# Refining an antibody against chloroplast 30S ribosomal protein 3

The target is chloroplastic 30S ribosomal protein 3 from flowering plants: MLVLKFIWMEKNIGIALDQLVPGHGSIPLSPYYFWPRKDAWEELRAKLEEKEWISQKQMIILLNQATDIINLWQQGGGSLSA

The starting binder is an antibody Fv, made of heavy-chain and light-chain variable domains: VH: QVQLQESGPGLVKPSETLSLTCTVSGFSVSKYYLHWVRQAPGKGLEWLGVIDDDGDTYYNTPFTSRLTISVDTSKNQFSLKLSSVTAADTAVYYCARYDVPTLEHWGQGTLVTVSS VL: EIVLTQSPDFQSVTPKEKVTITCRASQSVNGRLHWYQQKPDQSPKLLIKHASQLVSGIPSRFSGSGSGTDFTLTINSLEAEDAATYYCQQIYMATATFGQGTKLEIK

Predicted starting complex, target first:
């Protein structure tokens, strides 16, 4: 199962892709990408596209989750961007 | 190079079925969400429906009883069928590929006229 | 079902002026709103994604803003080539909706 992990920081949010393996924990599939230092959403999209075994449905779900979390971070925690 | 091209009859009689095919190149129809959008002359864009990468279809509410979207993986094509057409179905029909988060790649469109 | 309502339906504008087009969603779309330009006899062309992210190759006079339900497309110094119809679009998972369109003409 593919999941996103986040590091919630004052000036940045980090986003990484993991694979959950039942009974064995998680396997990192990407480094952390940091917003707004760089375009973490685009970096995640490119990483997902590289992996041919990831379906479009999974990619859409994950990228929409990333959008939602970045927006939430900006609204609630991103007050420092002002 | 990602390309989409609509094809099919430009003229369809009322009460018959409008049938269009979108031929794609540069990608597999089985790997993407694929949409149909139409535009009546002088009017706005109207979303018709989508087929996902698992072959599941989702249709705009007014079309659920008349619209069928399907894929032919062996020909790398996907298709639209709209039954029981009237003059109101006269439009340019576009196929488009969903590249998260938008419809970034469009065909050039094909005009279908519904006339006796 | 999400309805997108654009304003105005039509606007006649003078070159080099600032143009503002609005799009209102019937419920929150959480920044997942996109803008397209369509010139006569052409396919729609993507201008802006995620409310404010300018697509590569699109002139910088185009900008977008907004979140939740209220969104704006701005052309800061209108050029003659910008005469077109502009559509907002929401697309999430398996469903999509277009606004009714805003036609811009040059005076």
């Amino acid at each position: 199962m593919l999941v996103l992990k986040f590091i919630w920081m004052e000036k940045n949010i980090g986003i990484a892709l993991d694979q959950l393996v039942p009974g064995h924990g998680s396997i990192p599939l990407s480094p952390y990408y940091f917003w707004p230092r760089k375009d973490a959403w685009e970096e995640l999209r490119a990483k997902l596209e590289e992996k041919e075994w990831i379906s479009q449905k999974q990619m859409i779900i994950l990228l929409n989750q990333a959008t939602d979390i970045i927006n939430l971070w900006q609204q609630g925690g991103g007050s420092l961007s002002a | 190079q990602v390309q989409l091209q609509e094809s099919g009859p430009g003229l369809v009689k009322p009460s018959e079925t409008l049938s269009l095919t979108c031929t794609v190149s540069g990608f597999s129809v089985s790997k993407y969400y694929l949409h149909w959008v139409r535009q009546a002359p002088g009017k706005g864009l109207e979303w018709l429906g989508v087929i996902d990468d698992d072959g599941d279809t989702y249709y705009n509410t007014p079309f659920t009883s008349r619209l069928t979207i399907s894929v032919d993986t062996s020909k790398n094509q996907f298709s639209l069928k709209l039954s029981s057409v009237t003059a109101a179905d006269t439009a340019v029909y576009y196929c488009a590929r969903y590249d998260v988060p938008t419809l970034e790649h469009w065909g050039q469109g094909t005009l279908v006229t519904v006339s006796s | 079902e999400i309805v997108l309502t654009q304003s105005p339906d039509f606007q006649s504008v003078t070159p080099k002026e600032k143009v503002t087009i609005t799009c209102r969603a019937s419920q929150s779309v959480n920044g997942r709103l996109h803008w397209y330009q369509q010139k006569p006899d052409q396919s729609p062309k993507l201008l802006i994604k995620h409310a404010s992210q300018l697509v590569s190759g699109i002139p910088s006079r185009f900008s977008g803003s907004g979140s939740g339900t209220d969104f704006t497309l701005t052309i800061n110094s209108l050029e003659a080539e910008d005469a077109a119809t502009y559509y907002c679009q929401q697309i999430y998972m398996a469903t999509a909706t277009f606004g009714q369109g805003t036609k811009l003409e040059i005076k």

Residues are numbered sequentially along each chain, not by an antibody scheme. The site on the target is mostly helical. It offers hydrophobic side chains (Trp41, Met59, Ile60, Ile61 and Leu63), neutral polar ones (Gln56, Asn64, Thr67 and Asn71) and charged ones (Glu42, Arg45, Glu49, Lys57 and Asp68). Trp35 in a strand, with Asp39 and Ser55 in loops, completes the site.

All structures and binding outcomes described here are computed, not measured. The starting antibody has no reliable modelled position on the target, so its contacts are unknown. Each step makes a replacement in the best design so far and is judged against that design.

## 1. Light-chain Asn30Gly

Light-chain Asn30, in the binding loop CDR-L1, gives up its amide side chain to become glycine. Predicted affinity falls, and asparagine stays. The loss of a hydrogen-bonding group or a looser loop could be responsible, but neither design is placed well enough to tell.

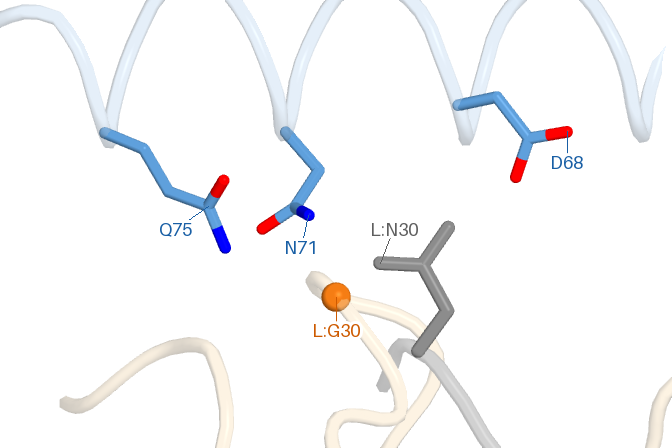
Light-chain Asn30Gly near target Asp68, Asn71 and Gln75, with the old side chain in gray, the new residue in orange and the target's residues in blue. Each close-up shows one of several predicted models, with close polar atoms joined by dashes; the text counts only contacts that most of the models share.

## 2. Heavy-chain Asp54Gln

In CDR-H2, the negatively charged heavy-chain Asp54 becomes a longer, neutral glutamine. Predicted binding is weaker, so the replacement is dropped. The variant has no dependable contacts to inspect, although the result suggests that a charge or a short side chain is useful here.

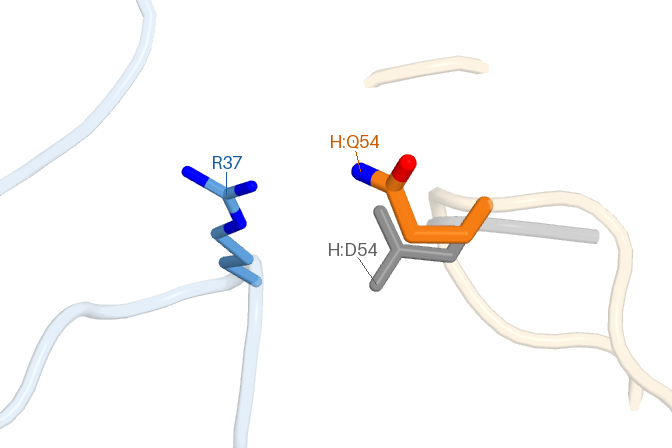
Heavy-chain Asp54Gln near target Arg37, with the old binder laid onto the new pose.

## 3. Light-chain Gln53Asn

This replacement keeps the amide of light-chain Gln53, in CDR-L2, but shortens its reach by one carbon. Predicted affinity is essentially unchanged, and glutamine is retained. The asparagine only grazes target Trp35 and Asp39, which suggests a peripheral position with little to contribute.

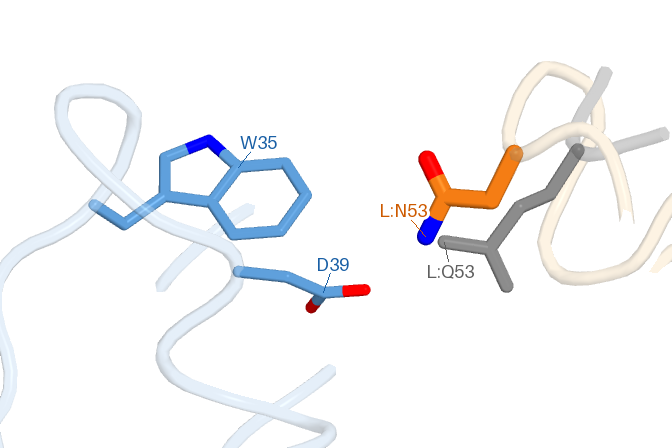
Light-chain Gln53Asn beside target Trp35 and Asp39.

## 4. Heavy-chain Tyr33Asp

Heavy-chain Tyr33, in CDR-H1, exchanges its aromatic ring for a small carboxylate. By the model, the variant is less likely to bind, and it is set aside. Its placement is uncertain. Tyrosine often supplies a broad packing surface in antibody sites, and aspartate probably cannot fill that role.

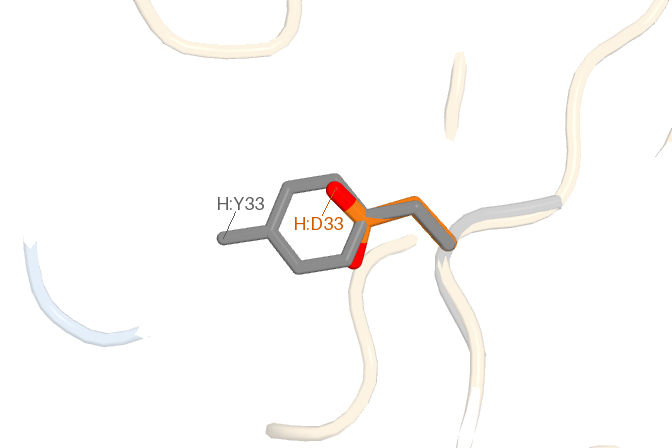
Heavy-chain Tyr33Asp, with the old binder laid onto the new pose and no target residue close enough to draw.

## 5. Heavy-chain Asp53Tyr

The opposite exchange is made in CDR-H2, where heavy-chain Asp53 becomes tyrosine. Predicted affinity falls, so aspartate remains. Added bulk and lost charge are both possible causes, and there is no trustworthy complex to distinguish them.

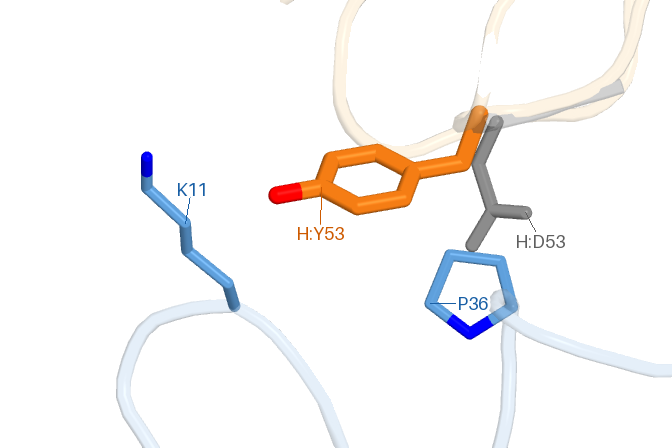
Heavy-chain Asp53Tyr near target Lys11 and Pro36, with the old binder superimposed on the new pose.

## 6. Heavy-chain Pro101Glu

Heavy-chain Pro101, whose ring restricts the backbone of CDR-H3, is replaced by flexible, charged glutamate. The variant has weaker predicted binding and is not kept. It finds no settled position on the target, so we can only infer that proline's rigidity or nonpolar surface matters.

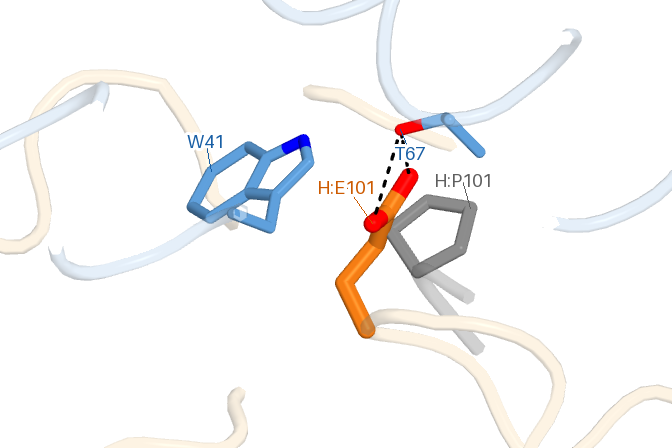
Heavy-chain Pro101Glu near target Trp41 and Thr67, with the old binder laid onto the new pose.

## 7. Heavy-chain Tyr98Val

Near the base of CDR-H3, heavy-chain Tyr98 becomes a small, branched valine. The model makes this antibody less likely to bind, and the starting design stands. No reliable contacts explain the result, though valine may be too short or may lack a useful polar group.

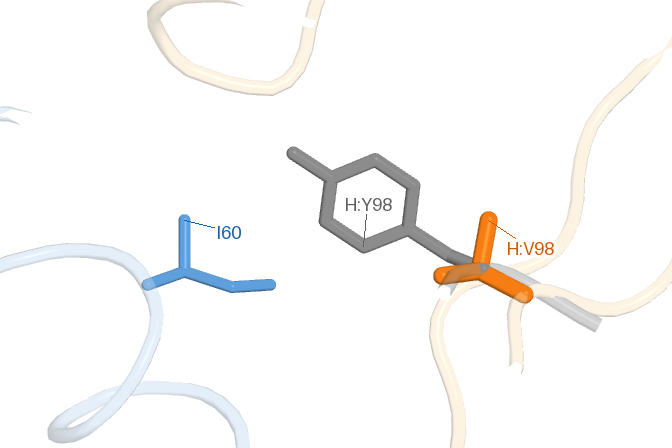
Heavy-chain Tyr98Val beside target Ile60.

## 8. Light-chain His50Gly

Replacing light-chain His50 with glycine removes an imidazole ring from CDR-L2. Predicted binding stays about the same, and the replacement is not adopted. Glycine makes no consistent contact with the target. The ring seems to add little in this background, although a poorly placed antibody may have little to lose.

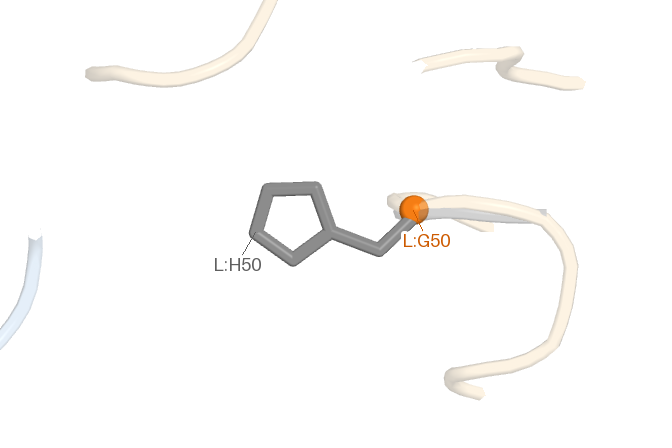
Light-chain His50Gly, with the old binder superimposed on the new pose and no target residue near enough to show.

## 9. Heavy-chain Val100Ile

Heavy-chain Val100, in CDR-H3, grows by one carbon to isoleucine and remains branched and hydrophobic. Predicted affinity holds roughly level, so the best design so far is unchanged. Isoleucine rests against target Trp41, Met59, Ile60 and Leu63. These look like well-matched neighbours, yet extra nonpolar surface alone appears to bring no advantage.

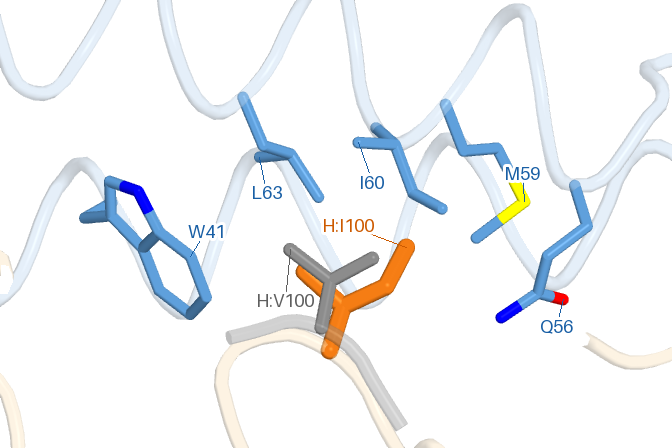
Heavy-chain Val100Ile among target Trp41, Gln56, Met59, Ile60 and Leu63.

## 10. Heavy-chain Val100Asn

The same heavy-chain valine now becomes asparagine, which is similar in size but polar. Predicted affinity rises sharply, and this variant becomes the best design so far.

Heavy-chain Asn100 lies against target Trp41, Arg45 and Leu63, where hydrophobic surface meets a charged side chain. A compact amide can pack while also donating and accepting hydrogen bonds, so it plausibly suits this mixed boundary better than valine or isoleucine does.

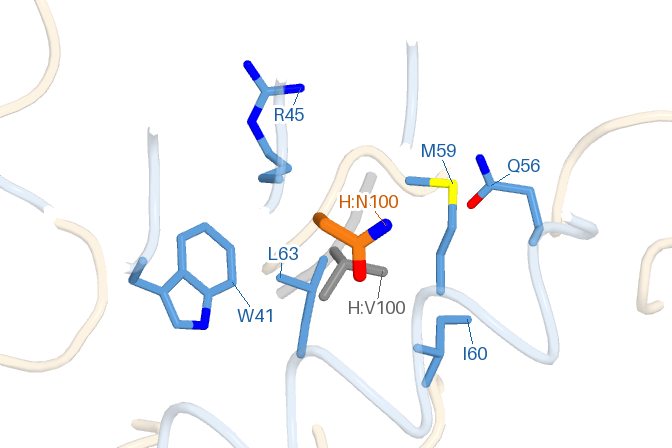
Heavy-chain Val100Asn among target Trp41, Arg45, Gln56, Met59, Ile60 and Leu63.

## 11. Light-chain Gly31Ser

With heavy-chain Asn100 in place, light-chain Gly31 in CDR-L1 just brushes target Asn71. It is replaced by serine. Predicted binding is much weaker, and glycine stays. The variant no longer has a well-defined position on the target. So slight a contact hardly explains the loss, but there may be no room for a side chain, or the loop may need backbone angles that favor glycine.

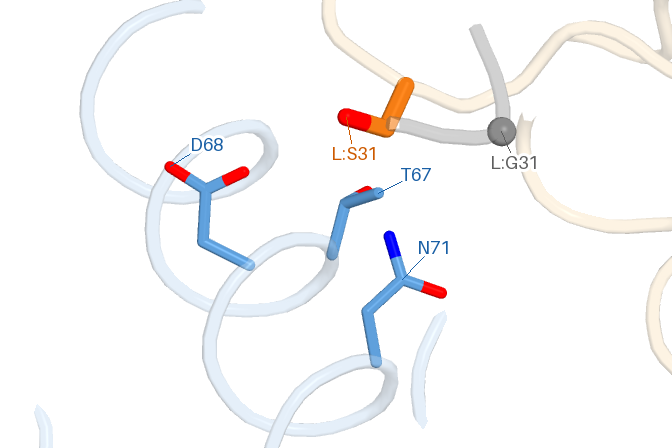
Light-chain Gly31Ser near target Thr67, Asp68 and Asn71.

## 12. Heavy-chain Asp53Gln

Heavy-chain Asp53 sits against target Gln56 and forms a hydrogen bond to its backbone. Glutamine takes its place. By the model, the antibody is far less likely to bind, so aspartate is kept. The variant cannot be placed reliably. Since tyrosine also fares worse here, the position probably needs a short, negatively charged acceptor at the proper distance from the target backbone.

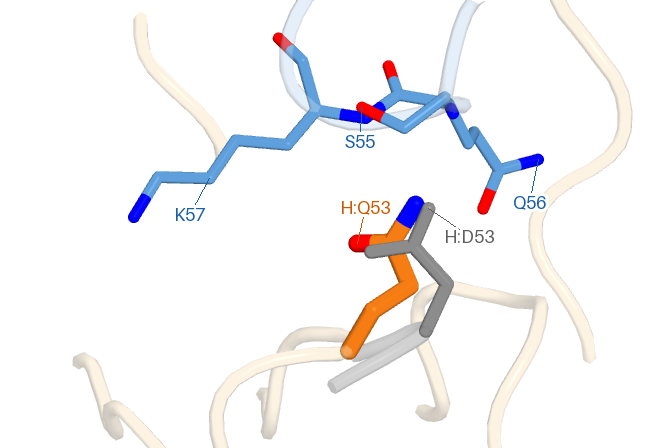
Heavy-chain Asp53Gln beside target Ser55, Gln56 and Lys57.

## 13. Heavy-chain Asn100Lys

Heavy-chain Asn100, in contact with target Trp41, Arg45 and Leu63, becomes a long, positively charged lysine. Predicted affinity falls steeply, and asparagine remains. The modelled complex becomes uncertain. Lysine may be repelled by target Arg45 or be costly to bury beside hydrophobic residues, which suggests that size and neutrality matter here as well as polarity.

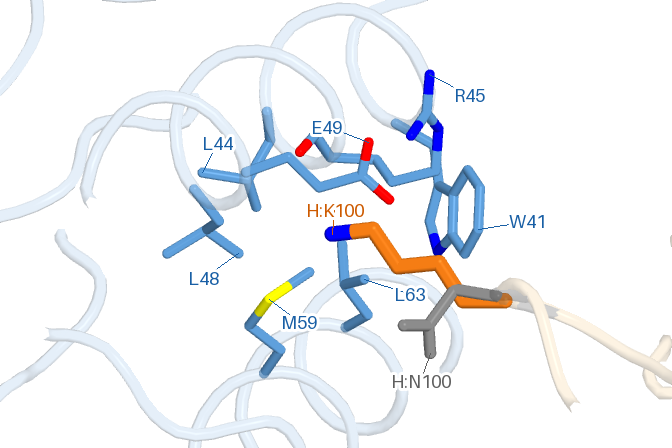
Heavy-chain Asn100Lys laid onto the earlier design's pose, among target residues including Trp41, Arg45, Glu49, Met59 and Leu63.

## 14. Heavy-chain Tyr98Arg

Heavy-chain Tyr98 leans on target Ile60. Its replacement, arginine, has a flexible hydrocarbon stem and a positively charged tip. Predicted binding is much stronger, and arginine joins heavy-chain Asn100 in the best design so far.

Arginine also rests on target Ile60, so the differences in contacts lie elsewhere. Heavy-chain Asp53 gains a hydrogen bond to the backbone of target Lys57, the backbone of light-chain Tyr92 gains one to target Asn64, and light-chain Met93 now meets target Ile60. Meanwhile, light-chain Asn30 loses side-chain hydrogen bonds to target Asp68 and Asn71, along with its packing against the latter. A reasonable inference is that arginine lets both chains settle into a better overall fit.

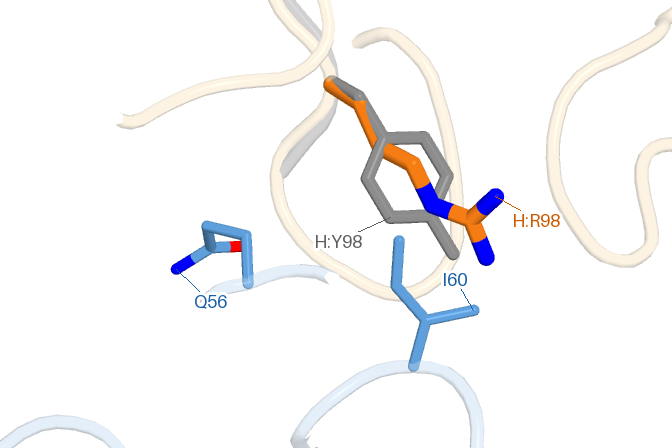
Heavy-chain Tyr98Arg beside target Gln56 and Ile60.

## 15. Heavy-chain Tyr32Asn

Heavy-chain Tyr32, in CDR-H1, lies against target Gln56 and is replaced by the smaller asparagine. Predicted affinity falls, so tyrosine is retained. Asparagine scarcely reaches target Gln56. Light-chain Asn30 recovers its hydrogen bond to target Asp68, but this apparently does not repay the lost packing of the ring.

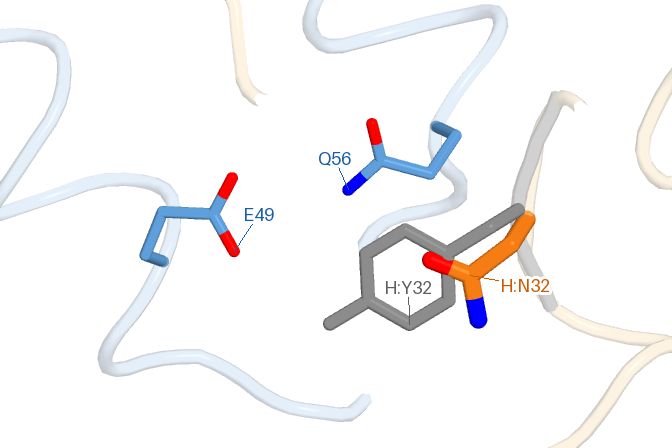
Heavy-chain Tyr32Asn near target Glu49 and Gln56.

## 16. Heavy-chain Arg98Phe

Heavy-chain Arg98, which touches target Ile60, becomes aromatic, uncharged phenylalanine. The variant is far less likely to bind, by the model, and arginine stays.

Phenylalanine still touches target Ile60, but hydrogen bonds disappear between heavy-chain Asp53 and the target Lys57 backbone, heavy-chain Asn100 and target Gln56, and the light-chain Tyr92 backbone and target Asn64. Tyrosine, phenylalanine and arginine all reach the same isoleucine, so that contact cannot explain their differences. Arginine's length, flexibility or charge probably supports the surrounding network.

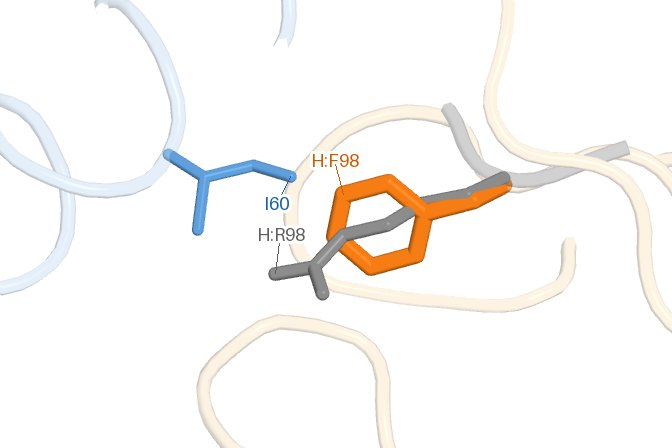
Heavy-chain Arg98Phe beside target Ile60.

## The resulting design

The best design overall carries heavy-chain Val100Asn and Tyr98Arg: VH: QVQLQESGPGLVKPSETLSLTCTVSGFSVSKYYLHWVRQAPGKGLEWLGVIDDDGDTYYNTPFTSRLTISVDTSKNQFSLKLSSVTAADTAVYYCARRDNPTLEHWGQGTLVTVSS VL: EIVLTQSPDFQSVTPKEKVTITCRASQSVNGRLHWYQQKPDQSPKLLIKHASQLVSGIPSRFSGSGSGTDFTLTINSLEAEDAATYYCQQIYMATATFGQGTKLEIK

Its predicted binding is much stronger than that of the starting antibody, and its interface is modelled with confidence.

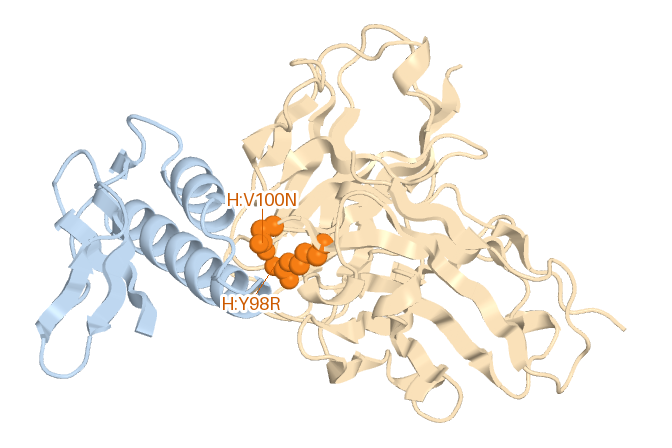
The whole final complex, with the target in pale blue, the binder in pale orange and the replaced side chains, heavy-chain Arg98 and Asn100, as orange spheres.

## What this target wants from a binder

At the centre of the site, the predictions favor polar CDR-H3 side chains that can also pack. Heavy-chain position 98 does best with arginine over target Ile60. Heavy-chain position 100 does best with a compact, neutral amide that meets target Arg45 and Leu63 and forms a hydrogen bond to target Gln56. Around them, the predictions favor rings: heavy-chain Pro101 on target Trp41, heavy-chain Tyr32 on target Gln56, and heavy-chain Tyr33 across target Gln56, Lys57 and Ile60.

They also favor short acidic side chains in CDR-H2. Heavy-chain Asp52, which is not varied, and Asp54 form salt bridges with target Lys57, while heavy-chain Asp53 accepts hydrogen bonds from the backbone of target Gln56 and Lys57.

In the light chain, the predictions favor keeping Asn30 and especially Gly31, both near target Asn71. Light-chain Arg32 and Lys49 pair with target Asp68 and Glu42 respectively, light-chain Tyr92 meets target Asn64, and light-chain Met93 covers target Ile60 and Ile61, though no replacement tests these four positions.

The predictions argue against neutralizing or enlarging the tested CDR-H2 aspartates, shrinking the CDR-H1 tyrosines, or placing lysine at heavy-chain position 100 or glutamate at 101. They also disfavor purely hydrophobic side chains at heavy-chain positions 98 and 100, even though much of the target surface beneath them is hydrophobic.